Designing a minibinder against a Caenorhabditis F-box protein

The target was an F-box domain-containing protein from the nematode genus Caenorhabditis, and the sequence used may represent only one domain of it. Its site offered an exposed beta-strand edge, with hydrophobic helices and loops on one side and a polar sheet face, bearing histidines and arginines, on the other.

Target sequence: MSNRDTFRFLDLPIVVTRNVLSTMDSFDIFWLNLLEGRIKESVEWVKQRFPEIERIHIHGPNVPQKDVQYILDNITPTNKLRITAETNEKLPLKIEGTFEQIRIGSGSWITVDHAMNFNFPYVALMGTIITNQELNMILKNWIDMKCHLNTKQLEINLMDRKNFLDTVLEKIPYKKGQPIVPVNPYHSLVEGEYDIKRSDGLTASIYICEGPQGLEMGLKTKD

Starting minibinder, 65 residues: SFLILNVANKTTAEQVERFIRFLERLRRRVKDPEIRESIQKFIDDVKEELDEDPDDAPLIYILII

The two are predicted to dock like this:
Amino acid sequence: MSNRDTFRFLDLPIVVTRNVLSTMDSFDIFWLNLLEGRIKESVEWVKQRFPEIERIHIHGPNVPQKDVQYILDNITPTNKLRITAETNEKLPLKIEGTFEQIRIGSGSWITVDHAMNFNFPYVALMGTIITNQELNMILKNWIDMKCHLNTKQLEINLMDRKNFLDTVLEKIPYKKGQPIVPVNPYHSLVEGEYDIKRSDGLTASIYICEGPQGLEMGLKTKD
Amino acid sequence: SFLILNVANKTTAEQVERFIRFLERLRRRVKDPEIRESIQKFIDDVKEELDEDPDDAPLIYILII
């Protein structure tokens, strides 16, 4: 079978094609322009050329939910899944896999039950409608070892910083801790850290930071 | 609609920086303000990921516009 025939089917412009076809070992960068309704051909092309994909990032404005779901159903990363696509429907994405990290940037479809079921070492959920009361519920379930058993770091958007201690930490014992959250140019510590303890003795730091999408509550285990 | 893929078996910081420069050029050529804003958000997100953990840069970037 000719690679030339497959390549023509994707309708790539010559300039974009040249930028995609890197000749460097181990590094192939591809830029594909696809017409509406061609997501299946693009995914098949990726699968044929890259039998194992470690990390994937899906982005776009007003993307059909079915297109994001099709990519997820046909490409499973081994390590990291990042979804910042804004879908045109509020239907939950079906996400399966045993990867290390998940980041969801437009999570308006995420319920508190979904959030508790993302049992990965690193979980970041942004753009959700999860309230402070529901964050309190997540923390209480974590304390009781009913969720996030394998999670080392959890970040969820914080809708309202006002009365954080009286809402998110309501009836949760805590101690003021020493800052351990790394400073970087895109996140800054706003409040914290507050140490809480899981029923088996594991300690986690709770903190508030400002990120590119606004305020976030974080939970980071201290091992 | 257009689908832009950046796929690599192993991604270096230099390759991600080249991808960022490509996205910046693309944004300047796109006239639709909503799409320009979305491309800028994507650029910012890719930069953040690179600065936080350059060894964890995504191997596949899929931009749907």
């Amino acid at each position: 079978m000719s690679n030339r025939d497959t390549f023509r089917f994707l309708d790539l412009p010559i300039v974009v094609t040249r930028n995609v076809l890197s000749t460097m070992d181990s590094f192939d960068i591809f830029w594909l322009n696809l017409l509406e309704g061609r997501i299946k051909e693009s995914v098949e092309w990726v699968k044929q050329r890259f039998p194992e994909i470690e990390r994937i990032h899906i982005h776009g404005p007003n993307v059909p939910q079915k297109d994001v779901q099709y990519i997820l159903d046909n490409i499973t990363p081994t390590n990291k899944l990042r979804i910042t696509a804004e879908t045109n429907e509020k239907l939950p994405l079906k996400i399966e896999g045993t990867f290390e990290q998940i980041r969801i940037g437009s999570g308006s479809w995420i319920t508190v039950d979904h959030a508790m079921n993302f049992n990965f070492p690193y979980v970041a959920l942004m753009g959700t409608i999860i309230t402070n009361q529901e964050l309190n519920m997540i923390l209480k379930n974590w304390i009781d070892m009913k969720c996030h058993l394998n999670t080392k770091q959890l970040e969820i958007n914080l809708m309202d910083r006002k009365n954080f201690l009286d809402t998110v930490l309501e009836k949760i014992p805590y101690k003021k801790g020493q800052p351990i959250v790394p400073v970087n140019p895109y996140h800054s510590l706003v409040e914290g850290e507050y140490d809480i303890k899981r029923s088996d003795g594991l300690t986690a730091s709770i903190y508030i930071c400002e990120g590119p999408q606004g305020l976030e509550m974080g939970l980071k285990t201290k091992d | 609609s257009f689908l832009i893929l950046n796929v690599a078996n192993k991604t270096t910081a230099e390759q991600v920086e080249r991808f960022i420069r490509f996205l910046e050029r693309l944004r300047r050529r796109v006239k639709d303000p909503e799409i320009r804003e979305s491309i800028q958000k994507f650029i910012d997100d890719v930069k953040e990921e690179l600065d936080e953990d350059p060894d964890d840069a995504p191997l596949i970037y899929i931009l749907i516009i």

All structures and binding outcomes described here were computed rather than measured.

In the starting model, the binder's second strand paired with the target's edge, as binder Ile60, Ile62 and Ile64 made backbone hydrogen bonds along target Arg55, His57 and His59. The binder's first strand ran along target Phe30 to Leu34, and its second helix formed salt bridges with target Arg82, Glu86 and Arg103. Each design was made from the best one so far, called the baseline, and compared with it. All mutations were in the binder.

The first design changed Leu3 to Asn and was predicted to be about as good a binder as the baseline. On the first strand, leucine had rested against target Leu34 and Ile39. Asparagine gave up that packing but made a backbone hydrogen bond with target Leu35, while binder Leu5 gained a contact with target Ser42. The gains may have offset the loss, and the starting sequence remained the baseline.

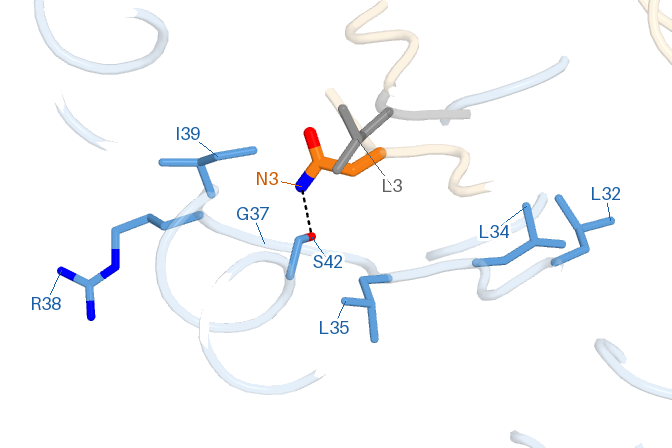
Leu3 to Asn, with the old side chain in gray, the new one in orange, and target residues including Leu34, Leu35 and Ile39 in blue. Only one of the repeated predictions is pictured each time, with dashes for its possible hydrogen bonds; the text follows the consensus of the predictions, so the two can differ.

A design with Ile4 to Phe and Leu63 to Ala was compared with the baseline, and its predicted binding was worse. Ile4, on the first strand, had touched target Trp31, and Leu63, on the second, had touched target His59. Neither replacement kept a stable contact. The binder shifted, and its Glu48 and Asp51 lost target Tyr186. The bulkier ring or the shortened side chain could each have been responsible, and neither was kept.

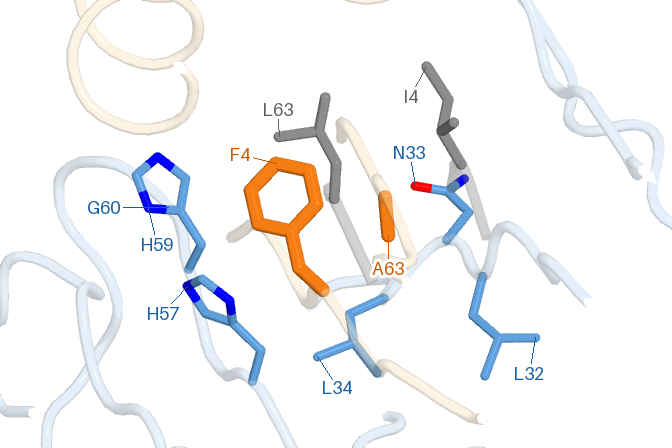
Ile4 to Phe and Leu63 to Ala near target Leu32, Leu34, His57 and His59, with the old binder laid onto the new pose.

Phe22 to Tyr together with Tyr61 to Lys was a computed regression from the baseline. Position 22, in the first helix, had no lasting target contact with either side chain. Tyr61, on the second strand, had lain against target His57, and lysine lost that contact as the binder shifted. A flexible, charged chain is plausibly a poor substitute for a flat ring beside histidine, although an effect of Tyr22 on the binder's own fold could not be excluded.

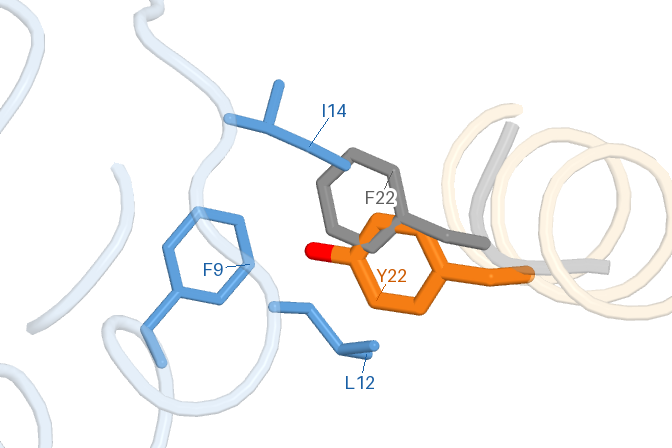
Phe22 to Tyr with target Phe9, Leu12 and Ile14, the old binder superimposed on the new pose.

Introducing Asn6 to Val and Thr11 to Val lowered predicted binding. Asn6, on the first strand, had made a backbone hydrogen bond with target Phe30, whereas Val6 paired with target His57. Loop position 11 only grazed target Arg55 before and after. Binder Ile4 now bonded to target His59, so the first strand had moved to the edge originally held by the second. Valine favors strand structure and may have encouraged this alternative pairing. The design was set aside.

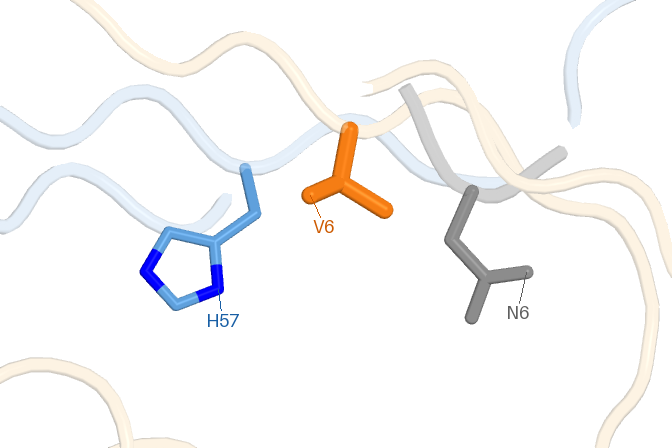
Asn6 to Val beside target His57, with the old binder laid onto the new pose.

I'd call Phe22 to Arg with Leu63 to Ser a loser, since its predicted binding fell far below the baseline. Phe22 had made no steady contact with the target, and Leu63 had leaned on target His59. The mutant could not be placed reliably, so there were no new contacts to interpret. Replacing two hydrophobic residues with polar ones might have disturbed the fold, the interface or both.

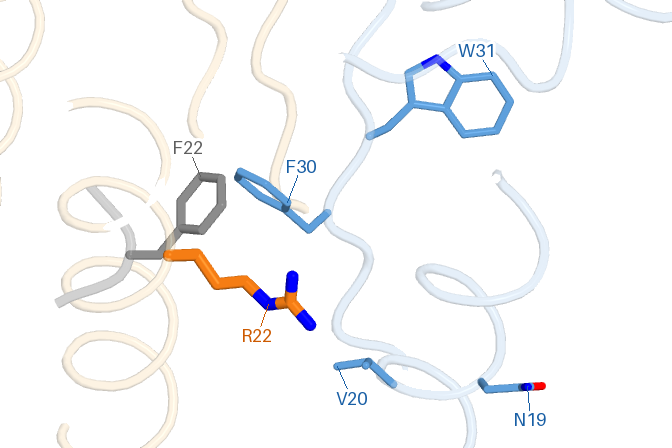
Phe22 to Arg, shown with target Asn19, Val20, Phe30 and Trp31.

The design carrying Leu5 to Ala and Leu63 to Ile was modelled as a worse binder than the baseline. Leu5 had joined the first strand to target Trp31 through a backbone hydrogen bond, while alanine merely brushed target Ile29 and Phe30. Ile63 retained the contact with target His59. That pointed toward position 5, perhaps because its side chain helped hold the backbone in place, but the mutations were not tested separately.

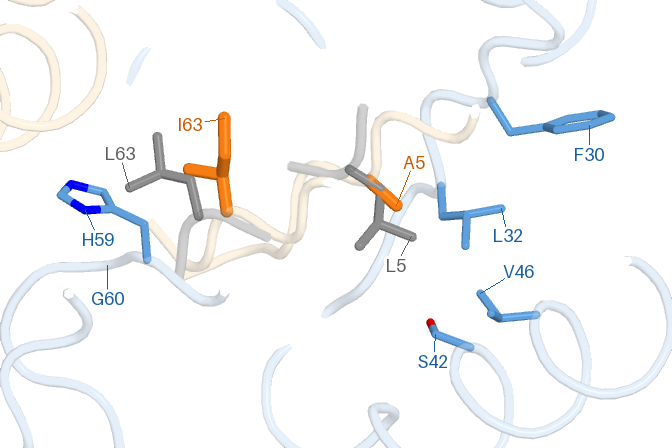
Leu5 to Ala and Leu63 to Ile among target residues including Phe30, Leu32, Val46 and His59.

When Phe2 to Leu with Asp45 to Ser was set against the baseline, its predicted binding was better. On the first strand, position 2 exchanged target Asn33 for Trp31, a reasonable partner for leucine, and binder Leu3 gained target Leu32. In the second helix, Asp45 had touched target His57 and formed a salt bridge with target Arg82, whereas Ser45 made a hydrogen bond to that arginine involving the backbone. The salt bridge was evidently dispensable in this combination, although neither mutation could be credited alone. Both were carried into the new baseline.

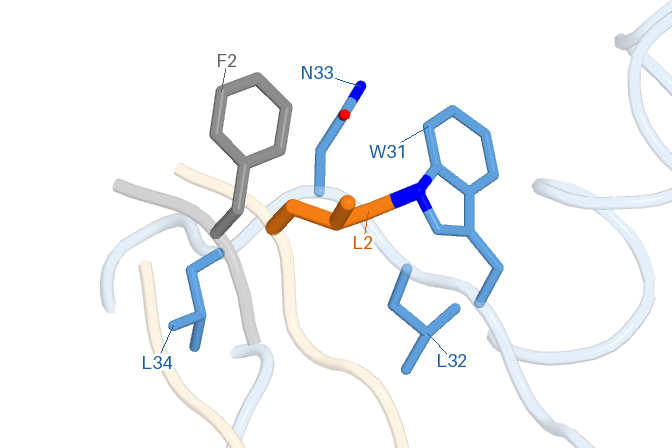
Phe2 to Leu beside target Trp31, Leu32, Asn33 and Leu34.

Ile60 to Val marked a step down from this baseline in computed binding. Ile60, on the second strand, had sat against target Ile53 and bonded to the backbone of target Arg55 and His57. Valine preserved all of this and also touched target Ile56, while binder Leu3 lost target Leu32. The contacts gave no clear explanation, though a side chain one carbon smaller may have filled the hydrophobic space less well.

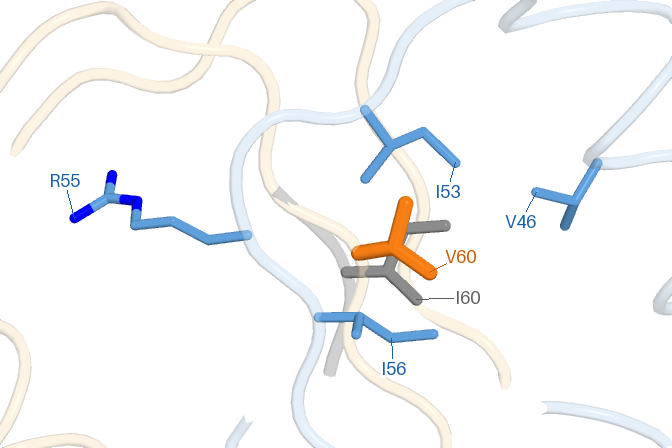
Ile60 to Val with target Val46, Ile53, Arg55 and Ile56.

Changing Tyr61 to Val reduced the expected binding. Valine still touched target His57, but the binder shifted, and its second helix lost both the hydrogen bond from Glu49 to target His57 and the contact between Glu48 and target Tyr186. The earlier design with lysine here had also shifted. Together they suggested that tyrosine helped seat the binder in a way that these nonaromatic side chains did not.

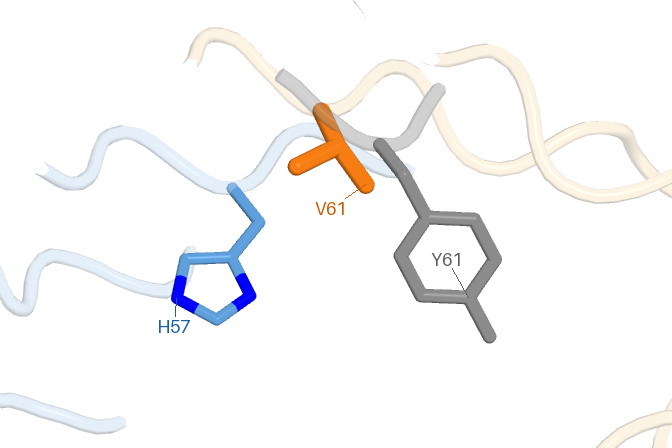
Tyr61 to Val next to target His57.

I'd count Lys10 to Leu as a loss for predicted binding. This loop lysine had no persistent target contact, and leucine only skimmed target Arg55. The second strand gained contacts with target Ile56 and Phe50, while binder Leu3 lost target Leu34. These scattered changes did not readily explain the result, and Lys10 stayed.

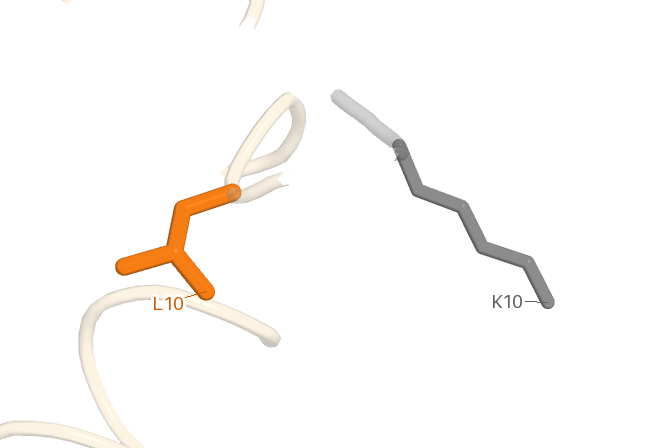
Lys10 to Leu, with the old binder laid onto the new pose and no target residue close enough to draw.

With Glu49 to Tyr and Ile60 to Trp, the design was predicted to be a worse binder than the baseline. Glu49, in the second helix, had a hydrogen bond to target His57 and a salt bridge with target Arg82. Tyrosine replaced these with packing against target Arg82 and Arg103. Trp60 lost the strand's backbone bonds and scarcely reached target Arg55, and the binder adopted a different pose. Losing the charge, crowding the strand pairing with a large ring, or both could have caused this.

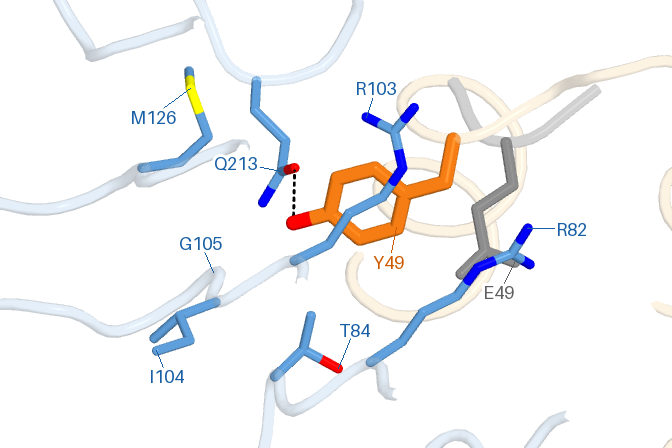
Glu49 to Tyr near target Arg82, Thr84 and Arg103, with the old binder superimposed on the new pose.

Leu59 to Phe with Leu63 to Val was weighed against the baseline, and its computed binding was far worse. These second-strand positions had contacted target Arg55 and His59, but now met target Asp28 and Leu32. Binder Ile4 bonded to target His59, recalling the design with Val6. In both cases, a first strand lying on the target's edge accompanied a poorer prediction, although here too the responsible mutation was not isolated.

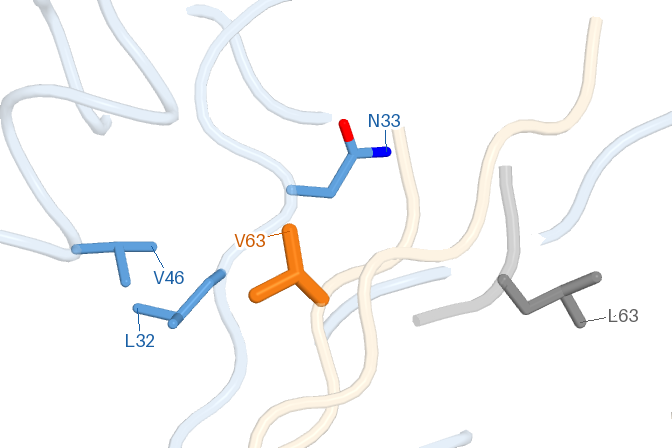
Leu63 to Val with target Leu32, Asn33 and Val46, the old binder laid onto the new pose.

Ile60 to Leu was a predicted improvement on the baseline. Leucine kept the backbone bonds to target Arg55 and His57 and the packing against target Ile53, and added target Ile56. Binder Leu3 exchanged target Leu32 for Ile39. Valine had also reached Ile56 and had fared worse, so that contact alone was not the explanation. Shape was a more plausible one, since leucine branches farther from the backbone than isoleucine or valine, without the bulk of tryptophan. Leu60 joined the baseline.

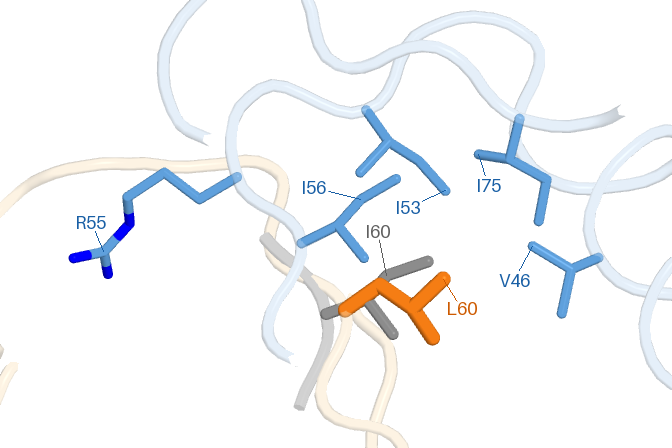
Ile60 to Leu among target Val46, Ile53, Arg55, Ile56 and Ile75.

Introducing Leu59 to Thr raised predicted binding by a large margin. Leucine had simply rested against target Arg55, whereas threonine kept that contact and added a hydrogen bond to it. Neighboring binder Pro58 also gained a contact with target Glu54. Side chains alternate between the faces of a strand, so position 59 met polar surroundings while position 60 met hydrophobic ones. Threonine probably suited this spot because it combines a hydroxyl group with a preference for strand structure. Thr59 was carried forward.

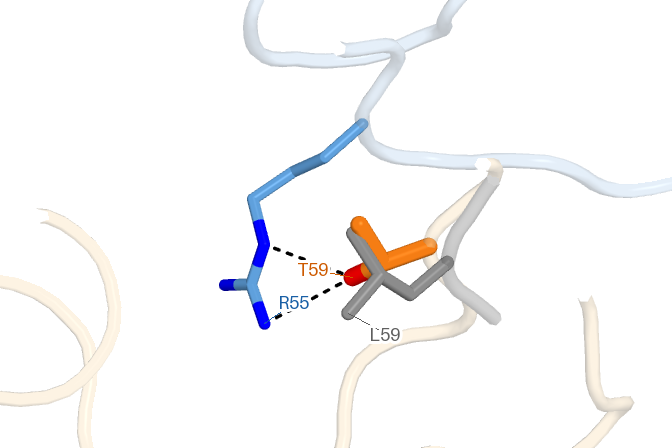
Leu59 to Thr beside target Arg55.

I'd call Leu2 to Phe with Leu3 to Arg a loser against the baseline in predicted binding. Leu2 had by now only light contact with target Asn33 and Leu34, and phenylalanine settled against target Leu35. Arg3 kept the backbone bond to target Leu34 but traded packing against target Ile39 for a salt bridge with target Asp67. Farther away, target Arg55 gained a salt bridge with binder Asp53 but lost its salt bridge with binder Asp55 and its hydrogen bond with binder Thr59. The losses may have outweighed the gains, and neither mutation was kept.

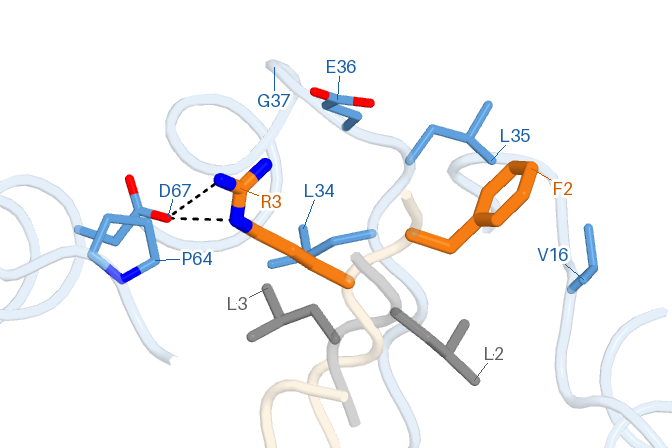
Leu2 to Phe and Leu3 to Arg near target Leu34, Leu35, Glu36 and Asp67.

The best design overall therefore carried Phe2 to Leu, Asp45 to Ser, Leu59 to Thr and Ile60 to Leu. It was predicted to bind far better than the starting design, and its interface was modelled with confidence.

Final sequence: SLLILNVANKTTAEQVERFIRFLERLRRRVKDPEIRESIQKFIDSVKEELDEDPDDAPTLYILII

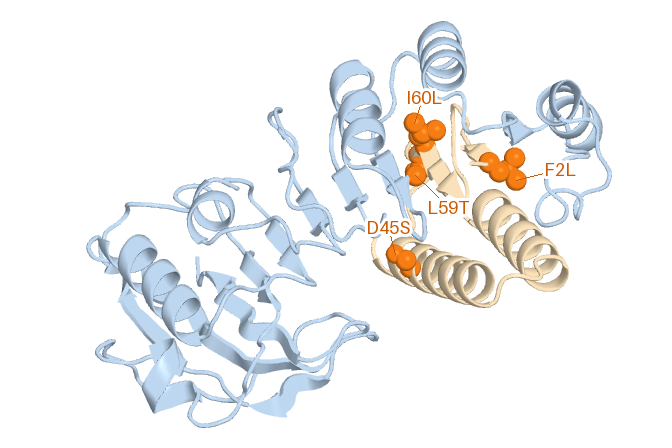
The whole final complex, with the target in pale blue, the binder in pale orange, and side chains that differ from the start as orange spheres.

For this target, the predictions favored a binder whose second strand paired, through positions 58 to 64, with the edge from target Glu54 to His59. On the hydrophobic face, leucine was the best residue tried at binder position 60, where it finally met target Val46, Ile53, Ile56 and Ile75. Binder Ile62 and Ile64 continued that packing but were never varied. On the polar face, the predictions favored a small hydrogen-bonding threonine at position 59 against target Arg55 and an aromatic tyrosine at 61 against target His57. Leucine at 63, against target His59, was the safest choice, although it was only ever replaced alongside another mutation.

Around that strand, the favored design held target Leu34 and Ile39 with binder Leu3, a position where asparagine had been tolerated at the outset. Its second helix placed Phe42 against target His57 and His59 and surrounded target Arg82 with the polar and acidic Ser45, Glu48, Glu49 and Glu52. Leu2 and Ser45 were supported only as a pair. The predictions argued against valine at 60 or 61 and leucine at loop position 10, and less directly against tryptophan at 60 or losing the acid at 49. More broadly, they disfavored mutations that shifted the binder or brought its first strand onto the target's edge, even when new contacts appeared along the way.